The target is RNA 2',3'-cyclic phosphodiesterase from Desulfotignum.

Target sequence: MAESSDVVRTFIAIPLPDAVKRFLSDIQSELKSAGWIAAWPNPEMFHLTLKFLGPIPRELLIPLQSVMAAFSGAYPAFTLTAGGIGVFPNVRNARIVWIGIHEQTEHLMQVVTDLEKKLHPMGIPAQSRPFFPHITLARIKKPVRPHDMISVIKRFESNSSHAFPVNRLVLYKSRLQPQGAVHSPLFQIILNH

Starting minibinder sequence: MSEFIKRLEEKYKNDEYFERLLSLLIAFDEIYYNGDDEFDKKDMKELASEIVELFEYILRRYF

Modelled complex:
Amino acid sequence: MAESSDVVRTFIAIPLPDAVKRFLSDIQSELKSAGWIAAWPNPEMFHLTLKFLGPIPRELLIPLQSVMAAFSGAYPAFTLTAGGIGVFPNVRNARIVWIGIHEQTEHLMQVVTDLEKKLHPMGIPAQSRPFFPHITLARIKKPVRPHDMISVIKRFESNSSHAFPVNRLVLYKSRLQPQGAVHSPLFQIILNH
Amino acid sequence: MSEFIKRLEEKYKNDEYFERLLSLLIAFDEIYYNGDDEFDKKDMKELASEIVELFEYILRRYF
């Protein structure tokens, strides 16, 4: 029988300050005015994903929190900026519209590397591809003309947020609701010493 | 496999075809983890085909 037991859809991410979410929301609003058929993440839910976990057994939540607790106070303070629009996989076939992450990304890469090492003994597979930090603004549902996508990229290529601190690592659960996916924090730690 | 991909990236960093492969893989993950409608399922199938074709091309070209 299907178990309520169950799995919990989860991911590990860096939360964004309200000012950065507002910066991203303004860009997203301008993209929406283009009339594209897309899924548009709720601006209140903007985040920087470090690791998708997907559905995991509920009984893994406590061990997972223990792994994350080992990161508490383990890193120097650092900042990032968000800026520049990109697409995946490419402008002729754009499926994901995203904002890039810049500045002190080497610290972020180290957090991701360490996270993968700690999660692997738990049976959580390592990501098979290199980590590429980005914040998703849209999932495209109908093709956009490449020229229109190129124009968007150029229009926003110099946009950048103010530098923002990276000081927390959060485990989120994800749930579908009638109005779309909602993310709730399950556990968080302070990264910096 | 993930170690294999990492070694390829290190050796062929900035190569056009490896960059395309990485970008396709990221798109697939975004849709796989965040999408759940019929369009998303169709889109993942298309992306998977593109990934397989490109990976086969890379193997023939470099190995």
């Amino acid at each position: 029988m299907a178990e309520s037991s169950d799995v919990v859809r989860t991911f590990i991410a860096i939360p964004l300050p309200d000012a950065v979410k507002r910066f991203l929301s303004d860009i997203q609003s301008e993209l929406k005015s283009a009339g594209w058929i897309a899924a548009w993440p709720n601006p209140e839910m903007f985040h920087l994903t470090l690791k998708f976990l997907g559905p995991i057994p509920r009984e893994l939540l406590i061990p997972l929190q223990s792994v994350m607790a080992a990161f508490s106070g383990a890193y120097p303070a650092f900042t990032l900026t968000a800026g520049g629009i990109g697409v995946f996989p490419n402008v002729r076939n754009a499926r994901i519209v995203w904002i890039g992450i810049h500045e002190q990304t080497e610290h972020l890469m180290q957090v991701v590397t360490d996270l993968e090492k700690k999660l692997h003994p738990m049976g959580i597979p390592a990501q098979s591809r290199p980590f590429f930090p980005h914040i998703t603004l849209a999932r495209i549902k109908k093709p956009v003309r490449p020229h229109d996508m190129i124009s968007v990229i150029k229009r926003f290529e110099s946009n950048s947020s103010h530098a923002f601190p990276v000081n927390r690592l959060v485990l989120y659960k994800s749930r579908l609701q009638p109005q779309g996916a909602v993310h709730s924090p399950l556990f968080q730690i302070i990264l910096n010493h | 496999m993930s170690e294999f991909i990492k070694r390829l990236e290190e050796k062929y960093k900035n190569d056009e075809y490896f960059e395309r492969l990485l970008s396709l893989l990221i798109a697939f993950d975004e849709i796989y983890y965040n999408g759940d409608d019929e369009f998303d399922k169709k889109d993942m199938k298309e992306l998977a085909s593109e990934i397989v074709e490109l990976f086969e091309y890379i193997l023939r070209r470099y190995f």

All structures and effects on binding described here are computed predictions, not measurements.

Introducing Glu30Asn and Tyr33Thr into the binder's second helix is predicted to lower binding sharply relative to the starting design, which remains the reference. Asn30 keeps the glutamate's hydrogen bonds to target His134 and Thr136 but no longer packs against the histidine. Thr33 still touches target Phe52 but loses Gly54. The two shorter side chains may fill this surface less well, although their effects cannot be separated.

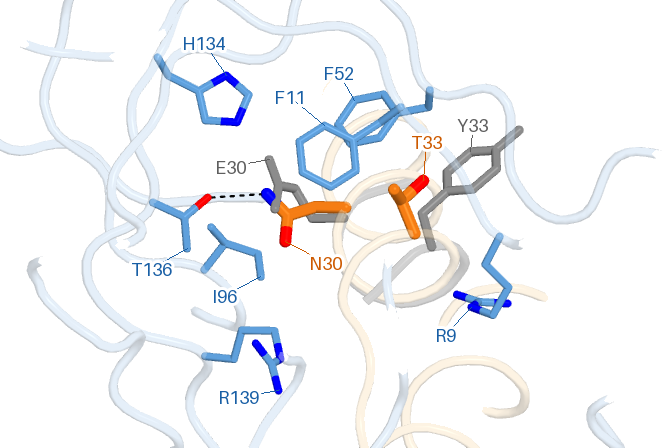
Glu30Asn and Tyr33Thr near target Phe52, His134 and Thr136, with old side chains in gray, new ones in orange and target residues in blue. Dashes in these pictures mark polar contacts in a single prediction; only those that persist from model to model count as bonds in the text.

With Ser2Met and Glu30Leu introduced, the predicted affinity falls, and neither mutation is kept. In the first helix, Met2 contacts target Ala126 instead of Ser128. Leu30 adds contacts with target Phe52 and Phe88 but cannot hydrogen-bond to His134 or Thr136. A bulky nonpolar group may sit poorly against those polar residues, though Met2 could equally be responsible.

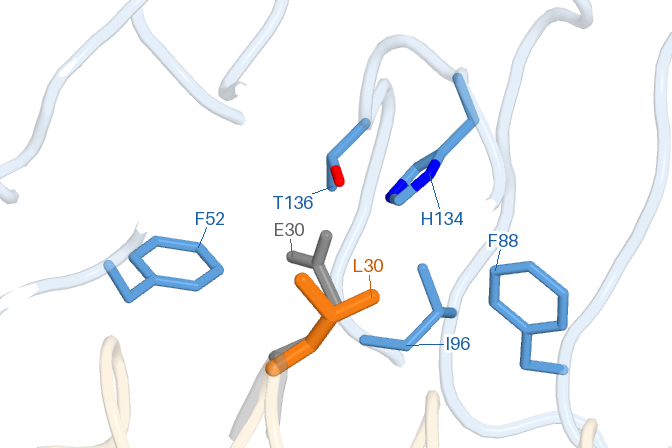
Glu30Leu among target Phe52, Phe88, Ile96, His134 and Thr136.

If we introduce Leu25Ile, Tyr33His, Asp37Ala and Phe39Met, we see looser modelled binding, so the reference stands. Ile25 preserves the contact with target Arg129, whereas His33 retains Phe52 but loses Gly54 and a backbone hydrogen bond to Arg9. Ala37, in the binder's loop, gives up a salt bridge to target Lys141, which Met39 only grazes. A weaker hold on this lysine is one plausible cause.

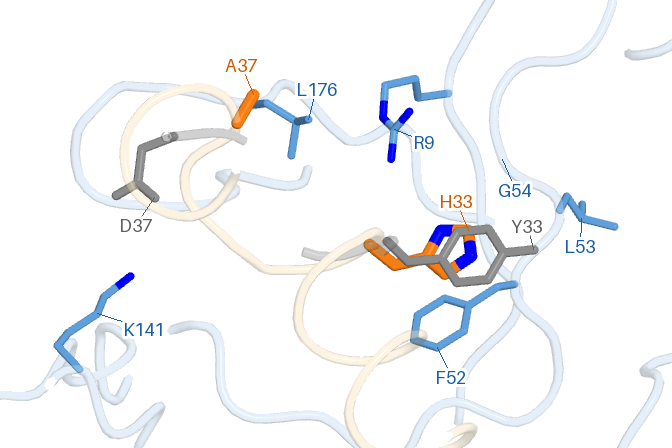
Tyr33His and Asp37Ala with target Arg9, Phe52, Gly54 and Lys141.

The variant carrying Ser23Gln, Ile26Tyr, Tyr33His and Asp36Gly is predicted to be a better binder and becomes the reference. Tyr26 keeps the isoleucine's contacts with target Phe88, Arg129 and Phe132 and adds a hydrogen bond to the Pro130 backbone. Gln23 trades a hydrogen bond to the backbone of target Pro89 for packing on Phe88. His33 again loses reach, and Gly36 largely releases target Leu176. The gain may come from the additions around target Phe88, but no mutation is isolated.

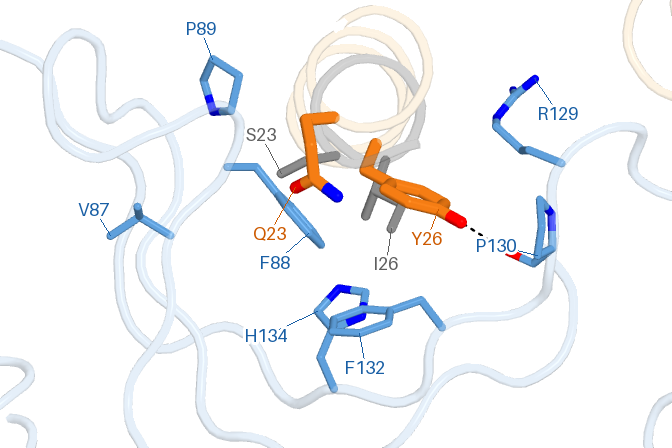
Ile26Tyr and Ser23Gln beside target Phe88, Pro89, Arg129, Pro130 and Phe132.

Introducing Phe39Tyr and Glu50Asp into the third helix leaves predicted binding about the same, and the reference is unchanged. Tyr39 extends its packing from target Lys141 to Lys142. The shorter Asp50 loses a hydrogen bond to target Asn93 and a salt bridge to Arg95, but binder Glu46 now pairs with that arginine and may compensate.

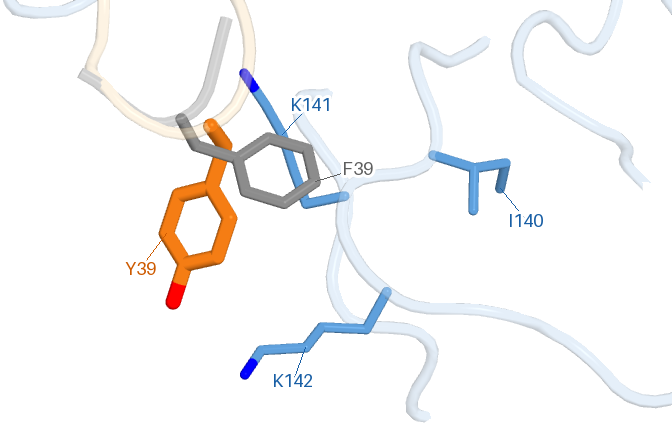
Phe39Tyr next to target Ile140, Lys141 and Lys142.

With Tyr26Ile, Asp29Glu, His33Tyr and Phe39Lys introduced, the computed affinity holds roughly steady, and the variant is set aside. Ile26 forfeits the hydrogen bond to target Pro130, while Tyr33 recovers Gly54. Glu29 maintains the salt bridge to target Arg129 and also packs against it, and Lys39 adds a hydrogen bond to the backbone of target Lys141. Gains and losses may simply cancel.

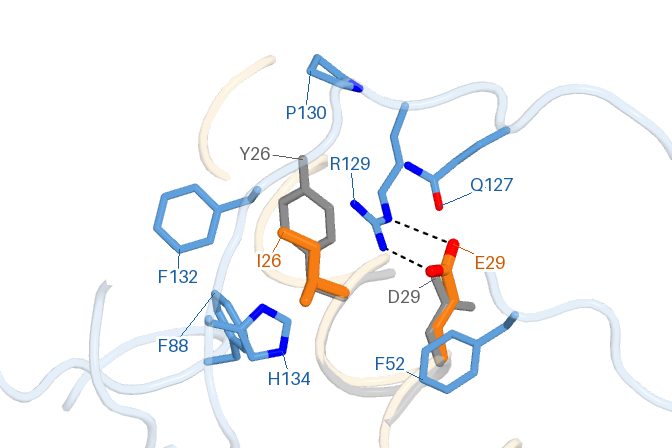
Tyr26Ile and Asp29Glu near target Phe88, Arg129, Pro130 and Phe132.

If we introduce Leu25Ser, Gly35Lys, Asp40Lys and Asp43Tyr, we see far looser predicted binding, and the variant is discarded. It cannot be placed reliably on the target, so only the former contacts offer clues. Leu25 lies against target Arg129, Asp40 pairs with Arg139 and Lys141, and Asp43 pairs with Arg95. Removing both acids while adding two lysines near this basic patch probably replaces attraction with repulsion.

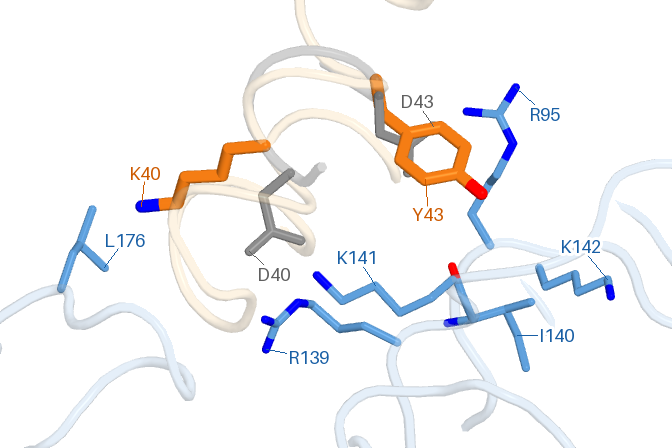
Asp43Tyr and Asp40Lys, laid onto the earlier design's pose, with target Arg95, Arg139 and Lys141.

The Phe39Lys and Glu50Gln variant is expected to bind better than the reference and replaces it. Lys39 preserves the packing on target Lys141 and again hydrogen-bonds to its backbone, an interaction that needs no opposite charge. Neutral Gln50 lets go of target Asn93 and Arg95, and binder Glu46 takes up the salt bridge to the arginine. Because Lys39 also appears in the earlier variant that shows no net gain, it cannot be credited alone.

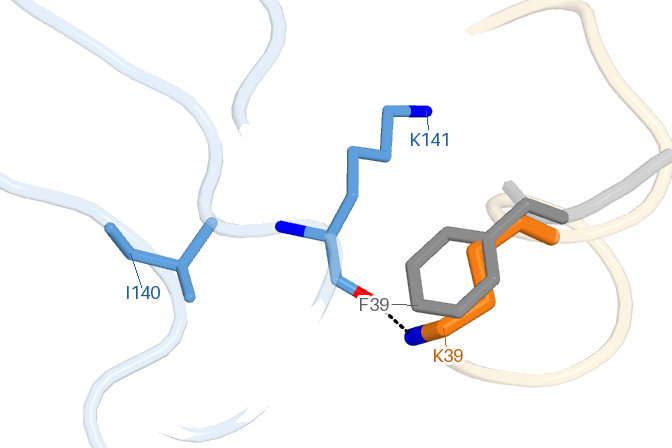
Phe39Lys alongside target Ile140 and Lys141.

Introducing Leu22Glu, Ala27Glu, Gly35Lys and Asp43Glu is predicted to weaken binding severely, leaving no dependable bound structure, and none is retained. In the reference, Leu22 and Ala27 rest on target Pro130 and Phe88, nonpolar surfaces where burying a carboxylate is likely to be costly. Lys35 again adds positive charge near target Arg139, while Glu43 lengthens an acidic partner of Arg95.

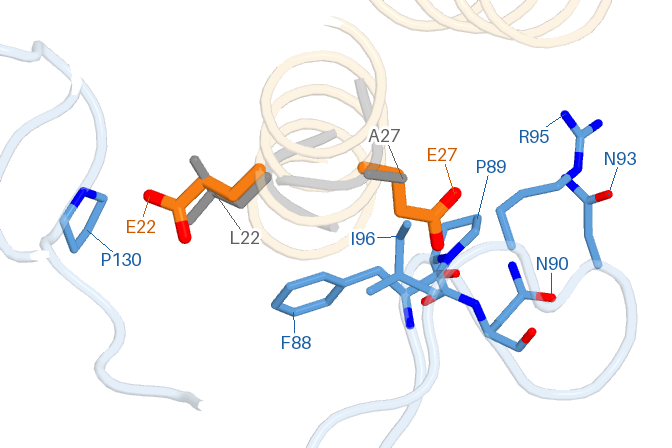
Ala27Glu and Leu22Glu, laid onto the earlier design's pose, near target Phe88, Pro89 and Pro130.

With Ala27Leu and Glu46Asp introduced, the modelled affinity falls, and the reference is kept. Leu27 leaves target Phe88 for Pro89, Arg95 and Ile96, while the shorter Asp46 no longer reaches Arg95. Binder Glu30 also loses its packing on target His134, and binder Lys39 its hydrogen bond, suggesting that the larger residue or the missing salt bridge shifts the fit.

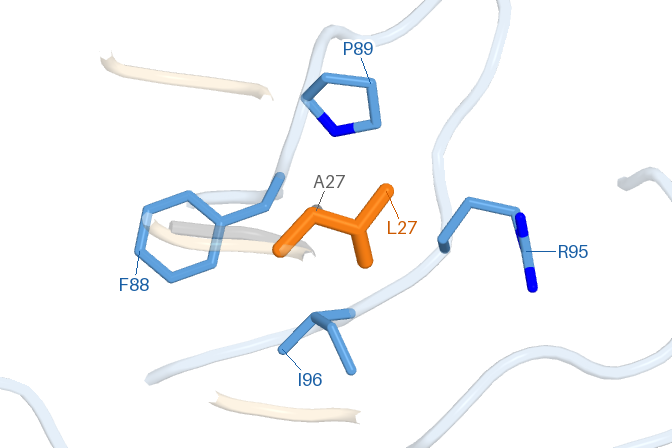
Ala27Leu among target Phe88, Pro89, Arg95 and Ile96.

If we introduce Glu9Asp and Glu30Ala, we see essentially steady predicted binding, and the reference stays. Asp9 still packs against target Pro130. Ala30 retains only target Ile96 and loses the hydrogen bonds to His134 and Thr136, but binder Ile31 and Tyr32 gain contacts with target Ile96 and Phe52. Those hydrogen bonds therefore seem dispensable here, perhaps because a small residue lets its neighbours settle closer.

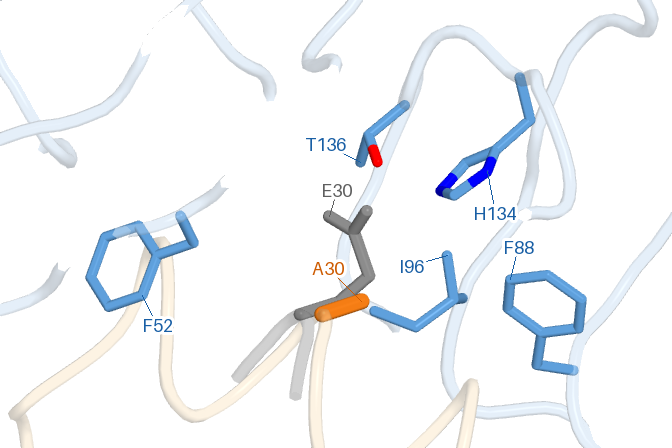
Glu30Ala facing target Phe88, Ile96, His134 and Thr136.

The variant with Leu22Lys, Ala27Glu, Glu30Ala and Glu46Asn is predicted to be a much worse binder and is dropped, with no binding orientation established. Ala30 is tolerated in the preceding variant, so suspicion falls on the others. Charges again replace the binder's nonpolar contacts with target Pro130 and Phe88, and Asn46 cannot form the salt bridge to Arg95.

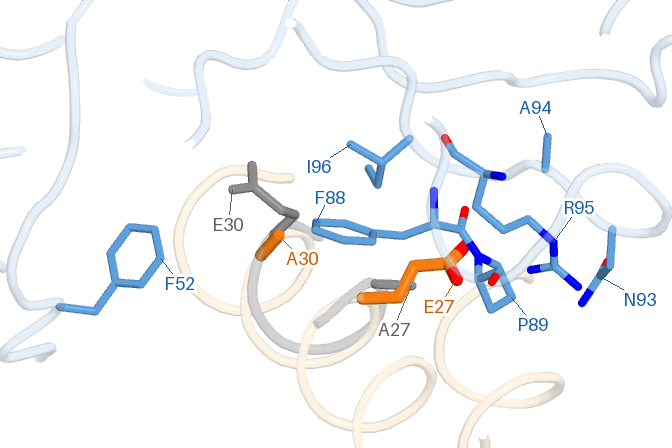
Glu30Ala and Ala27Glu, laid onto the earlier design's pose, near target Phe88, Arg95 and Ile96.

Introducing Gln23Tyr, Asp40Glu, Glu46Ser and Leu47Tyr greatly lowers predicted binding, and this variant, whose placement is also uncertain, is rejected. Tyrosines could crowd target Phe88 and Pro89, where Gln23 sits, and Arg95, which Leu47 only brushes. Ser46 removes an acidic partner of that arginine, and Glu40 may alter the pairing with target Arg139 and Lys141. The cause remains unresolved.

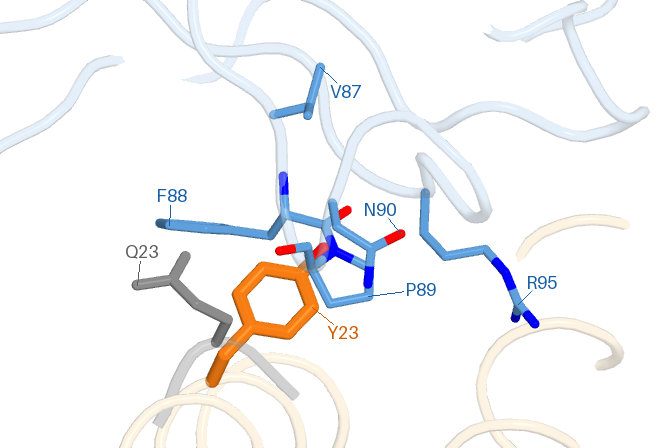
Gln23Tyr, laid onto the earlier design's pose, beside target Phe88 and Pro89.

With Glu30Tyr and Ile31Tyr introduced, the computed affinity falls steeply, so neither is carried forward. Tyr30 moves from target Phe88 and His134 toward Arg139 and loses both of the glutamate's hydrogen bonds. Unlike the marginal Ile31, Tyr31 packs against target Arg95, Ile96 and Arg139 and hydrogen-bonds to the Ile140 backbone. However, binder Asn34 loses its backbone hydrogen bond to target Arg139, hinting that two adjacent rings push the helix out of position.

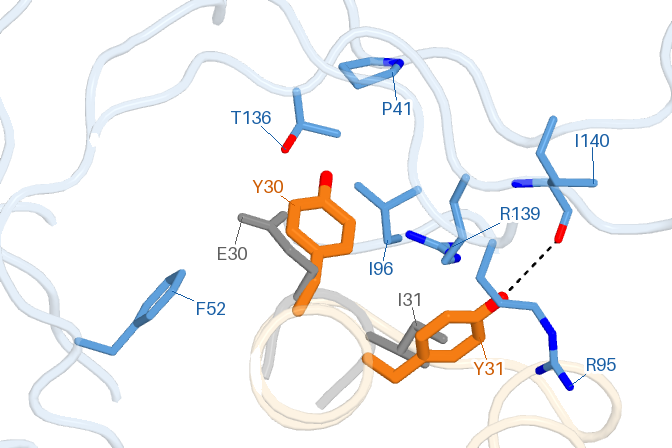
Glu30Tyr and Ile31Tyr with target Arg95, Ile96, Thr136, Arg139 and Ile140.

If we introduce Leu25Asn, His33Ser, Asn34Arg and Gly35Ala, we see looser modelled binding, and the reference holds. Asn25 and the Ser33 backbone gain hydrogen bonds to target Arg129 and Arg9, respectively, while Ala35 makes little contact. Arg34 bonds to target His47 but gives up the backbone hydrogen bonds to Arg139 and Ala181. Binder Ile5, Glu9 and Leu22 also lose their contacts with target Ser128 and Pro130, which may outweigh the new bonds.

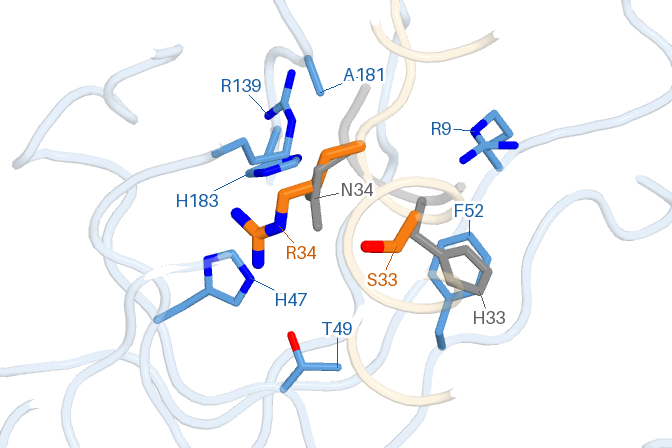
Asn34Arg and His33Ser near target Arg9, His47, Phe52, Arg139 and Ala181.

The Lys13Pro and Glu19Gln variant is predicted to be a better binder and becomes the reference. Neither position touches the target consistently before or after mutation, so contacts do not explain the gain. Proline may stiffen the loop between the first two helices, and glutamine removes a charge early in the second, but any such benefit is conjecture.

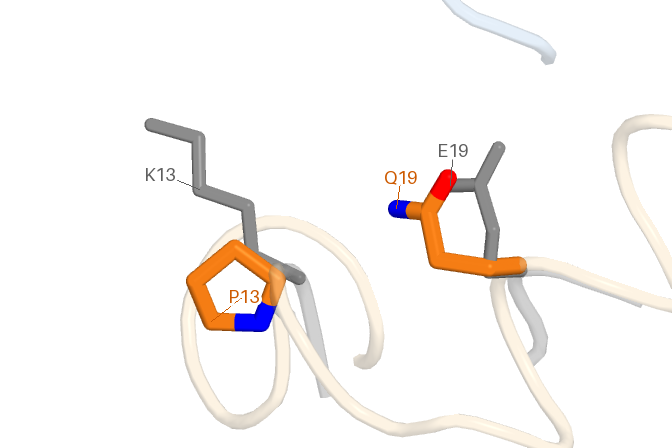
Lys13Pro and Glu19Gln, with no target residue close enough to be drawn.

This variant is the best overall, with a confidently modelled interface and much stronger predicted binding than the starting design. It carries Lys13Pro, Glu19Gln, Ser23Gln, Ile26Tyr, Tyr33His, Asp36Gly, Phe39Lys and Glu50Gln.

Final sequence: MSEFIKRLEEKYPNDEYFQRLLQLLYAFDEIYHNGGDEKDKKDMKELASQIVELFEYILRRYF

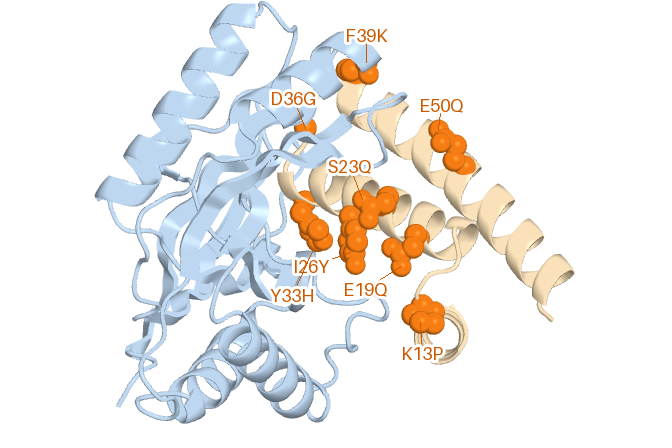
The final complex, with the target in pale blue, the binder in pale orange and side chains that differ from the start as orange spheres.

The predictions favor a binder whose second helix fits closely over target Phe88, Pro89, Pro130 and Phe132, with leucine at 22, glutamine at 23, tyrosine or isoleucine at 26 and a small alanine at 27. Binder position 30 accepts glutamate, which bonds to target His134 and Thr136, or alanine. Histidine or tyrosine at 33 covers target Phe52, and binder Asn34 followed by Gly35 supports backbone bonding to target Arg139 and Ala181.

Around this core, the predictions favor acids facing the target's basic residues: binder position 29 for Arg129, 37 and 40 for Lys141 and Arg139, and 43 and 46 for Arg95. Binder position 50 need not be charged, and lysine at 39 can bond to the target backbone. The changes to avoid, although all are seen only in combination, are charges at binder positions 22 and 27, bulk at 27, 30 and 31, lysine at 35 or 40, and loss of the acids at 37, 40, 43 and 46.